# Shaping a minibinder against FliS

Our target is FliS from Thermoanaerobacteraceae, a chaperone that holds flagellin ready for secretion. The site is a mostly helical surface where hydrophobic side chains lie among charged ones.

Here is the target sequence: MAKKDNLHDQYLQTAVATAPPGRLLLMLYDGVIGFLSRAVDALESRNYEEANRFIVRAQEIVSELISTLDMEYEIAQALHKLYDYFNRRLIEANVKKDSTPIHEVQGYLRELREIWAKAVVTVGAGAAPPPHAAGMEV

And here is the starting binder, which has three helices: NNMSKEEALKRAEEFAERDGGLGVDGIKDPELREIMLVFFFRLYEAESDEEIFEALEELKREVKEALQ

Predicted structure:
Amino acid sequence: MAKKDNLHDQYLQTAVATAPPGRLLLMLYDGVIGFLSRAVDALESRNYEEANRFIVRAQEIVSELISTLDMEYEIAQALHKLYDYFNRRLIEANVKKDSTPIHEVQGYLRELREIWAKAVVTVGAGAAPPPHAAGMEV
Amino acid sequence: NNMSKEEALKRAEEFAERDGGLGVDGIKDPELREIMLVFFFRLYEAESDEEIFEALEELKREVKEALQ
């Protein structure tokens, strides 16, 4: 049976491929937040196979965030630590089937997302705010 | 490691001058920019998950206070 996400995934892939860098950053954050919400719903329904799938998808987007870091900025090392920390908390949630670390990570991502949104408005959507910029051409 | 906010900001500003900024230049709100500057400095200095967690909790608290 076709997965419900084939059309959704295809739409996200197309939007990501055509987005200006600033919008891409915000879309990646929204993607993680969205998959984490679906993981929480799956855990509440005790659908652990589905929860694992959504957590792994969220982690794939966190890996994409890491790839967008511009290592010319020393603070990119700090953000890399942060994204690795998020991944460790998400692994813990998946192993324990516990939504608490997911809620924590999602809350932090929402805070950061809003801050980046303000920075994107200032620099324009054509550029990602530092330290996010490097992965757009690779 | 619970240095005062004033001390943390001073250290973060010294760090940013040395290393050419911390990637907060796009943030126009000066209070939010300071909050983010300190947050990045604490992350840069963090050596454990506990220190990363503490930096995140401080960020959340400070952003909440700034929005009141």
């Amino acid at each position: 049976m076709a997965k419900k996400d084939n059309l959704h995934d295809q739409y996200l892939q197309t939007a990501v491929a055509t987005a200006p860098p600033g919008r891409l950053l915000l879309m990646l954050y929204d993607g993680v937040i969205g998959f984490l919400s679906r993981a929480v719903d799956a855990l509440e329904s005790r659908n652990y196979e589905e929860a694992n799938r959504f957590i792994v998808r969220a982690q794939e987007i966190v890996s994409e965030l890491i790839s967008t870091l511009d290592m010319e900025y020393e603070i990119a090392q700090a953000l890399h630590k942060l994204y690795d920390y998020f991944n460790r908390r998400l692994i813990e949630a998946n192993v324990k089937k516990d939504s608490t670390p997911i809620h924590e990570v999602q809350g932090y991502l929402r805070e950061l997302r809003e801050i980046w949104a303000k920075a994107v408005v200032t620099v324009g959507a054509g550029a990602a705010p530092p330290p996010h910029a490097a992965g757009m051409e690779v | 490691n619970n240095m005062s906010k004033e001390e943390a900001l001073k250290r973060a500003e010294e760090f940013a001058e040395r290393d050419g900024g911390l990637g907060v230049d796009g943030i126009k709100d000066p209070e939010l920019r300071e909050i983010m500057l300190v947050f990045f400095f604490r992350l840069y200095e963090a050596e454990s998950d506990e220190e990363i967690f503490e930096a995140l909790e401080e960020l959340k608290r400070e952003v909440k206070e700034a929005l009141q």

Structures and outcomes are all computed, not measured: we judge each change by how its predicted interface scores. Every variant is built on the best design so far, the template, and compared with it. The binder has 68 residues, and every target residue we meet is numbered 70 or higher.

## The middle of the interface

We begin with Phe40Tyr, Leu43Glu and Asp49Asn. The binder's Phe40 rests on the target's Ile75, Leu79 and Trp116, Leu43 on Ala78 and Leu82, and Asp49 forms a salt bridge with Arg88. The variant scores far below the template, with no reliable binding arrangement. Putting polar groups into a hydrophobic patch while removing a charge pair is plausibly too costly.

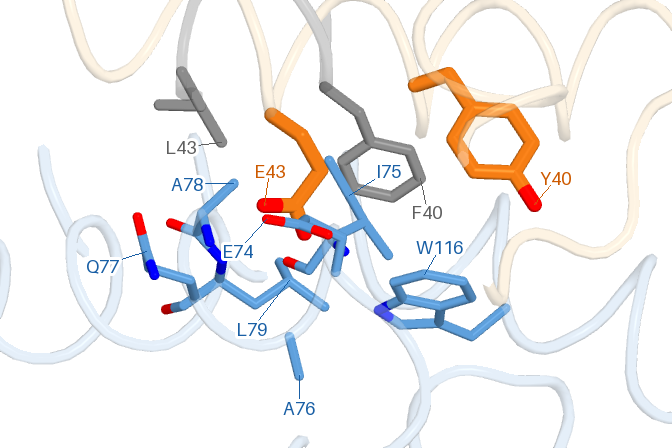
Leu43Glu and Phe40Tyr on the earlier pose, near target Ile75, Ala78, Leu79 and Trp116, with old side chains gray, new ones orange and target residues blue. Here and below, any dashes link polar atoms that lie close in one sampled model; the discussion ignores those that don't recur across predictions.

Now pair Leu43Glu with Ile52Phe, where the isoleucine lies against the target's Tyr85. Again the score falls far below the template's, and the binder's placement is uncertain. Suspicion falls on the shared glutamate, since burying a charge is expensive, but it is never tested alone.

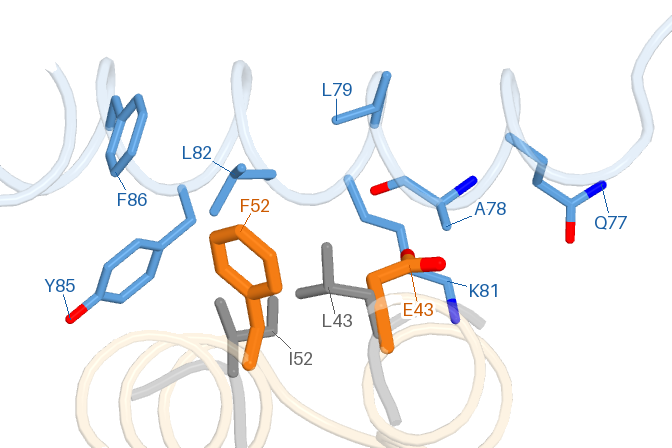
Leu43Glu and Ile52Phe on the earlier pose, beside target Ala78, Leu82 and Tyr85.

## The first helix and the loop

Leu22Lys replaces a loop residue that touches the target's Ile75. This variant scores above the template and takes its place. Lys22 lies against Tyr73, the binder's Arg18 reaches Glu74, and a like-charge encounter between Asp19 and Glu74 disappears. Lysine probably suits this acidic edge, and its long carbon chain can still lean on a ring.

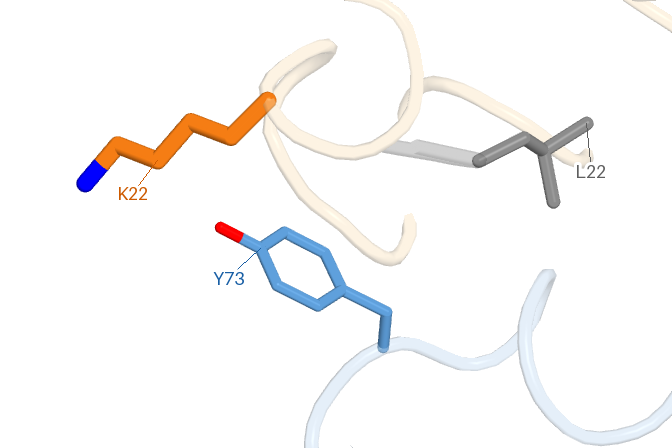
Leu22Lys beside target Tyr73, with the old binder laid onto the new pose.

Next come Asp19Asn and Phe40Leu. Asp19 now touches the target's Tyr73 and hydrogen-bonds to the backbone of Glu74 and Ile75, while Phe40 spans Ile75, Leu79 and Trp116. The result is about level, so the template stays. Asn19 bonds to Glu74, and Leu40 falls short of Trp116, which the binder's Met36 picks up. Gains and losses may cancel.

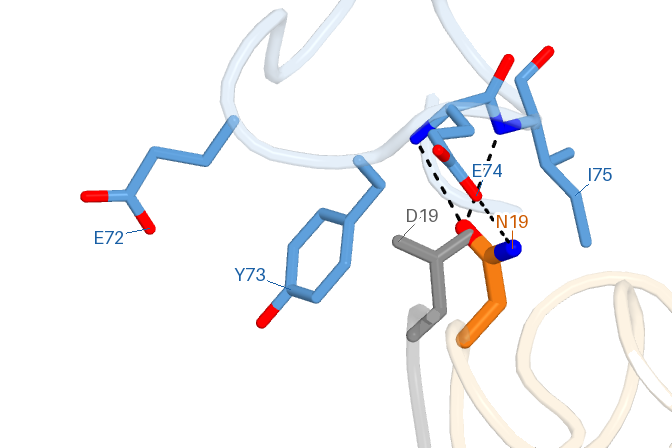
Asp19Asn near target Tyr73, Glu74 and Ile75.

Consider Ile27Lys with Glu57Met. Ile27 only grazes the target's Ala119, while Glu57, on the third helix, hydrogen-bonds to Tyr108. Together they score below the template. Lys27 finds no lasting partner, and Met57 merely brushes Tyr108. Methionine is a poor substitute for a hydrogen-bonding carboxylate, which may account for some of the drop.

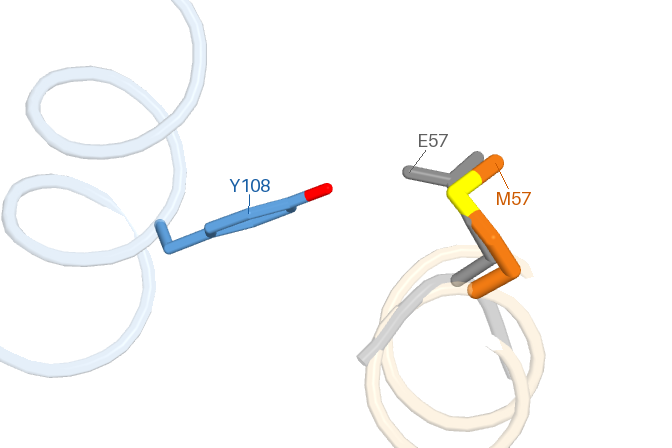
Glu57Met beside target Tyr108.

Asp19Asn returns, at the same backbone contacts, this time with Ile27Asp beside the target's Ala119. The pair comes in below the template. Asn19 again bonds to Glu74, but Asp27 makes no stable contact and the binder's Arg18 loses Glu74. Both charged replacements for Ile27 have appeared in lower-scoring variants, hinting at a nonpolar preference.

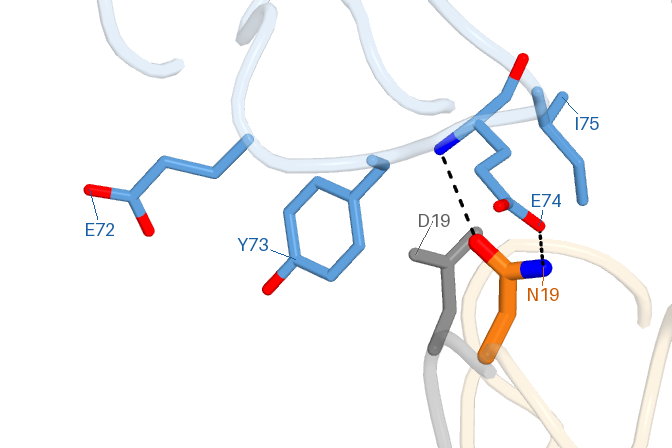
Asp19Asn with target Glu72, Tyr73, Glu74 and Ile75.

Then we have Asp19His, Met36Ile and Ala46Glu. Asp19 holds the target backbone at Glu74 and Ile75, Met36 touches Ile115, and Ala46 makes a backbone hydrogen bond with Lys81. This scores far below the template and yields no dependable pose. Histidine may fit the backbone site poorly, or branched isoleucine may lack methionine's reach; we cannot separate the causes.

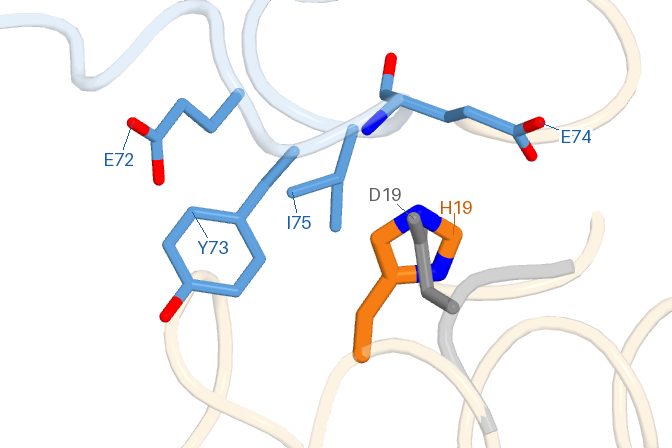
Asp19His near target Tyr73, Glu74 and Ile75.

Phe15Val changes only a ring in the first helix that covers the target's Glu74 and Ile75. It scores below the template. Valine hardly reaches either residue, so this position seems to need more bulk.

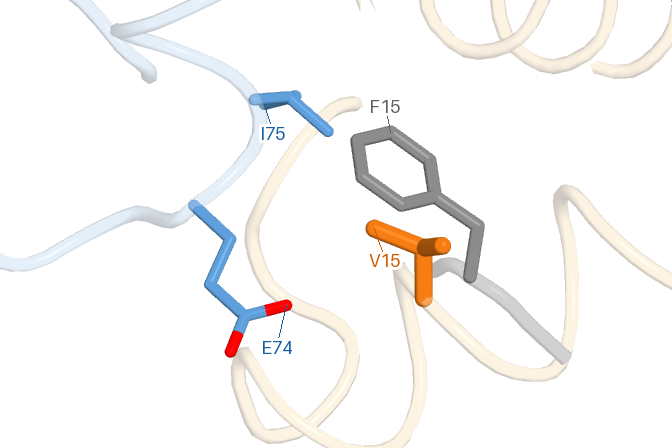
Phe15Val opposite target Glu74 and Ile75.

## Along the target's tyrosines

Take Lys28Met and Phe53Pro. The binder's Lys28 rests on the target's Thr122, and Phe53 skims Tyr85 and Tyr108. The variant lands far below the template. Met28 keeps Thr122 and Pro53 meets Tyr85, so contacts explain little. Proline lacks the backbone NH that a helix relies on, and may distort the third helix.

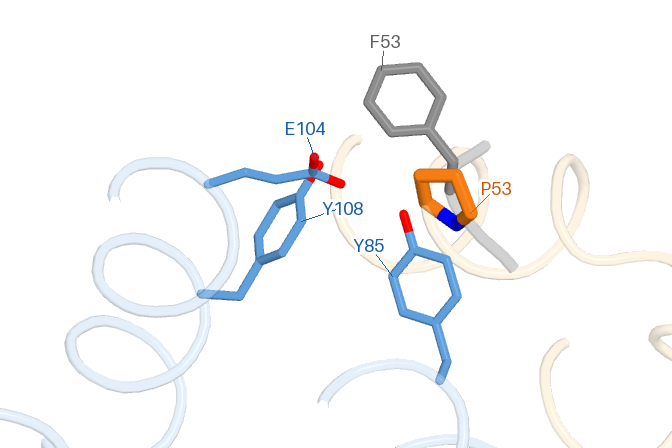
Phe53Pro near target Tyr85, Glu104 and Tyr108.

Ile52Val, Leu56Arg and Glu57Leu all sit on that helix. Ile52 touches the target's Tyr85, Leu56 nestles among Leu82, Tyr85, Phe86 and Tyr108, and Glu57 bonds to Tyr108. Their combined score is far below the template's, with no trustworthy complex. A charged arginine in such hydrophobic surroundings is a likely problem, though the other mutations may contribute.

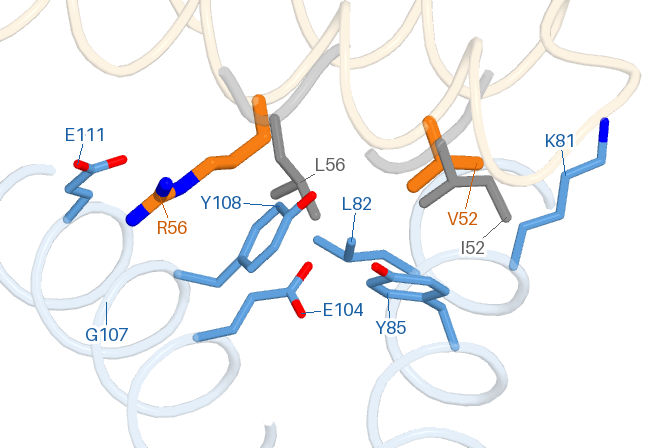
Leu56Arg and Ile52Val among target Leu82, Tyr85 and Tyr108.

## Around the target's Glu74

Here Asp19Asn comes with Leu37Met and Arg42Lys. Of the old residues, only Asp19 consistently touches the target, from Tyr73 to Ile75. The variant scores above the template, and we carry all three mutations forward. Asn19 keeps the backbone bonds to Glu74 and Ile75, while Met37 and Lys42 stay clear of the target. Elsewhere, the binder's Tyr44 gains a hydrogen bond to Glu74, and Phe39 reaches Leu112. A neutral amide should suit an acidic neighbour, but Asn19 has also appeared in level and lower-scoring variants, so we cannot credit it alone.

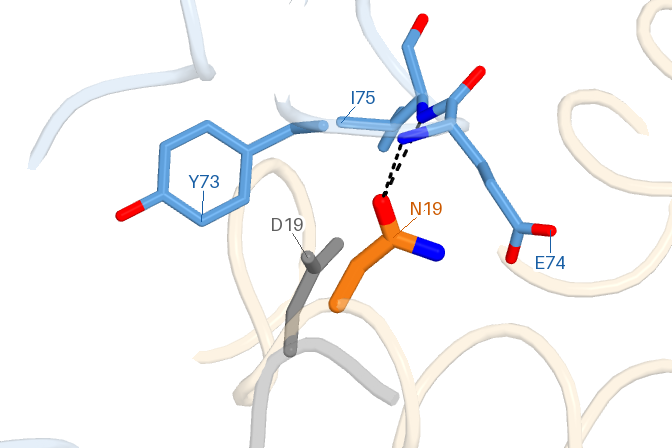
Asp19Asn at target Tyr73, Glu74 and Ile75, with the old binder laid onto the new pose.

What about Arg18Glu and Tyr44Glu? Arg18 now forms a salt bridge with the target's Glu74, while Tyr44 hydrogen-bonds to Glu74 and touches Gln77. This one scores below the template. Glu18 loses touch with the target, and Glu44 retains only a backbone bond with Lys81. Replacing partners of Glu74 with acids probably turns attraction into repulsion.

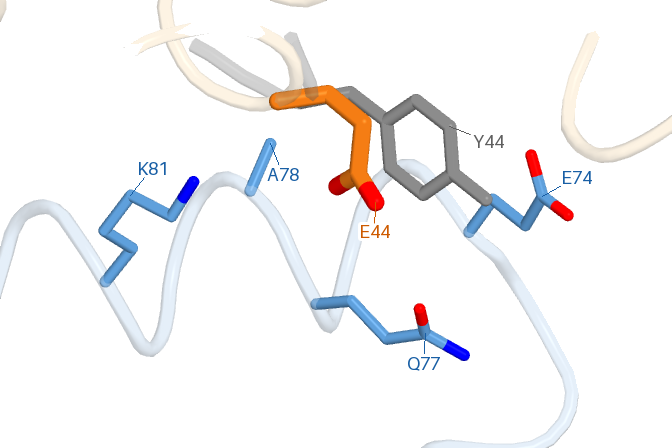
Tyr44Glu near target Glu74, Gln77, Ala78 and Lys81.

## The third helix and its neighbours

Now look at Ala12Gly with Leu59Phe. Ala12 has no regular target contact, and Leu59 only just reaches the target's Leu112 and Ile115. Scoring above the template, this variant becomes the new one. Phe59 settles against Glu111, Leu112 and Ile115. The binder's Met36 also gains Leu112, and Gly23 makes a backbone hydrogen bond with Trp116, though Leu32 loses Ile115. The larger ring plausibly fills spare room; Gly12 makes no contact, but an indirect effect remains possible.

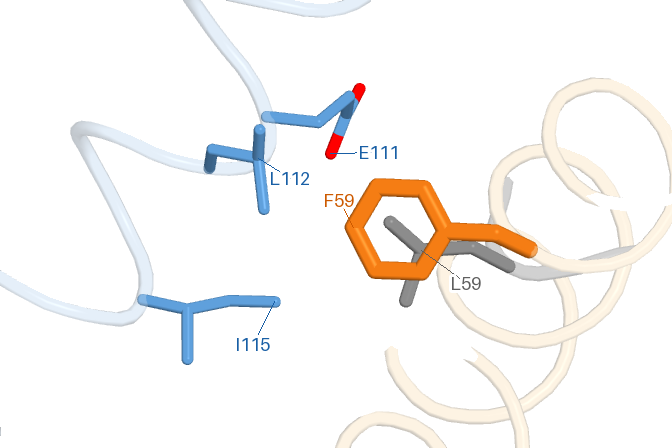
Leu59Phe beside target Glu111, Leu112 and Ile115.

Phe15Trp and Leu56Tyr enlarge two side chains. Phe15 covers the target's Glu74 and Ile75, and Leu56 sits among Leu82, Tyr85 and Tyr108. The score drops far below the template's, and no convincing pose emerges. Both old residues already make good contact, so either replacement may crowd its site.

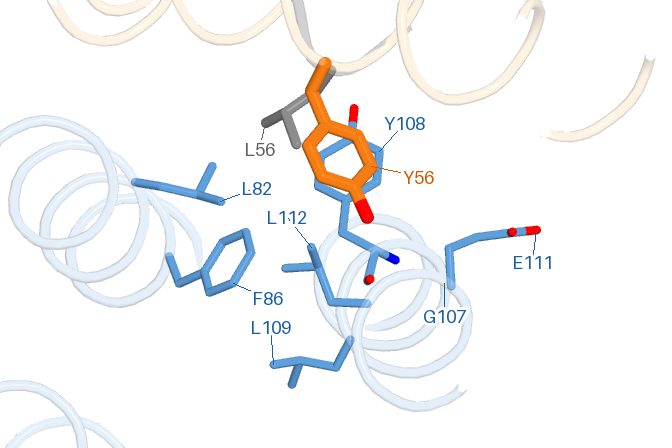
Leu56Tyr among target Leu82, Phe86, Tyr108 and Leu112.

Asp49Asn and Glu57Tyr alter the salt bridge to the target's Arg88 and the hydrogen bond to Tyr108. This pair scores far below the template. Asn49 manages a hydrogen bond to Arg88 without the charge pairing, and Tyr57 scarcely meets Tyr108. These acids seem useful where the target offers matching partners.

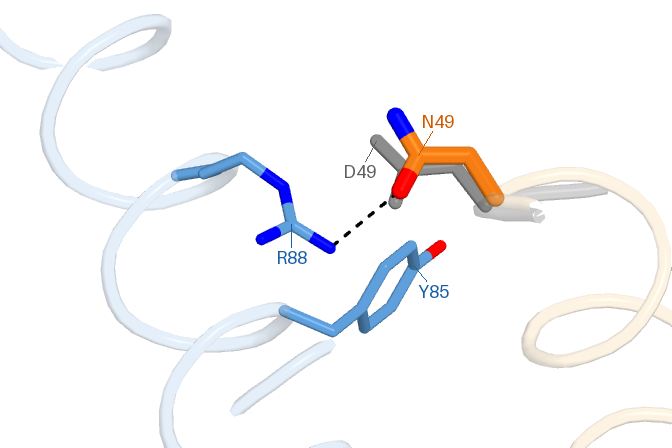
Asp49Asn beside target Tyr85 and Arg88.

## The loop and the second helix

We turn to Arg18Lys and Ile27Phe. Arg18 pairs with the target's Glu74, and Ile27 now rests on Ile115. The variant ends up far below the template. Yet Lys18 keeps the salt bridge, and Phe27 spreads over Ile115, Trp116 and Ala119. Elsewhere, the binder's Gly23 loses its bond to Trp116 and Met36 loses Leu112. The ring may displace the loop, although the contacts hardly explain so large a fall.

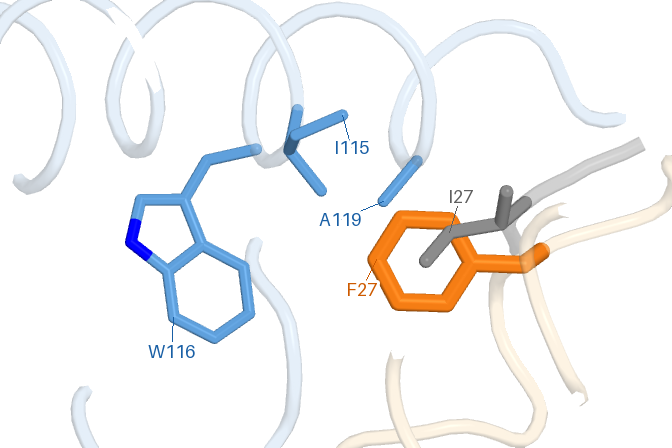
Ile27Phe near target Ile115, Trp116 and Ala119.

Phe15Val appears again, alongside Gly26Ser and Phe40Met. Phe15 covers the target's Glu74 and Ile75, Gly26 passes lightly by Ala119, Thr122 and Ala127, and Phe40 spans Ile75, Leu79 and Trp116. These mutations score far below the template. Val15 loses Ile75, Met40 loses Trp116, and Ser26 makes only glancing contacts. Valine already lowered the score alone, and giving up another ring may compound the loss.

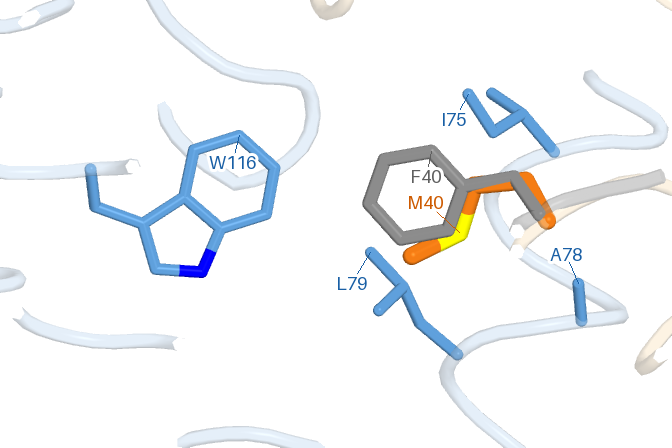
Phe40Met among target Ile75, Ala78, Leu79 and Trp116.

Lys22Tyr comes paired with Leu43Ile. Lys22 lies against the target's Tyr73 and Pro131, and Leu43 against Ala78 and Leu82. The variant scores below the template. Tyr22 touches more of the target and bonds to the backbone of Asp70, while Ile43 keeps leucine's partners. Losing the positive charge, or the binder's Gly23 bond to Trp116, may outweigh the additions.

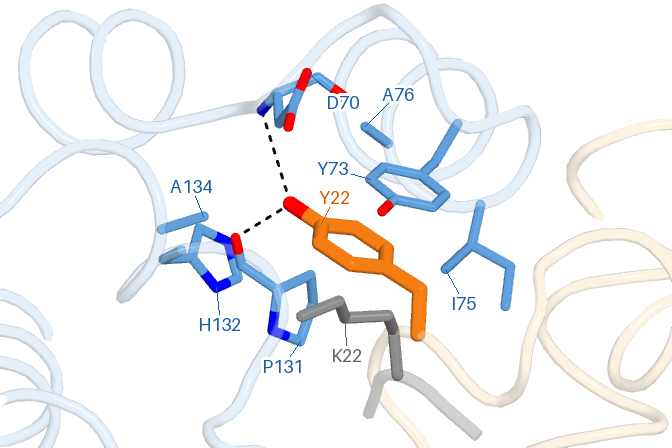
Lys22Tyr near target Asp70, Tyr73, Ile75 and Pro131.

## What the target wants

The best design carries Ala12Gly, Asp19Asn, Leu22Lys, Leu37Met, Arg42Lys and Leu59Phe. It scores far above the start, and its interface is predicted with confidence.

Its sequence is: NNMSKEEALKRGEEFAERNGGKGVDGIKDPELREIMMVFFFKLYEAESDEEIFEALEEFKREVKEALQ

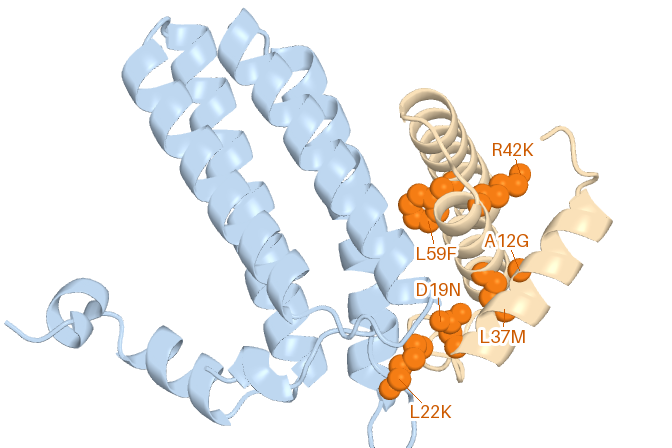
The final complex, with the target pale blue, the binder pale orange and side chains that differ from the start as orange spheres.

The predictions favor a hydrophobic centre with closely fitted side chains. On the binder, that means Phe15 over the target's Ile75, Phe40 reaching Trp116, leucines at 43 and 56 against Leu82, and Met36 and Phe59 against Leu112 and Ile115.

Around that centre, they favor matched polar groups. The target's Glu74 edge suits positive or neutral partners, here the binder's Arg18, Asn19, Lys22 and Tyr44. The binder's acids fit better at 49 and 57, facing Arg88 and Tyr108.

The modelled results argue against charges at binder positions 27, 43 and 56, acids facing Glu74, proline inside the third helix, and shrinking Phe15. Extra bulk looks useful at 59, where contact was loose, but more contact does not guarantee a higher score. Only Leu22Lys and Phe15Val were tested alone, so the other preferences are inferences from mutations made together.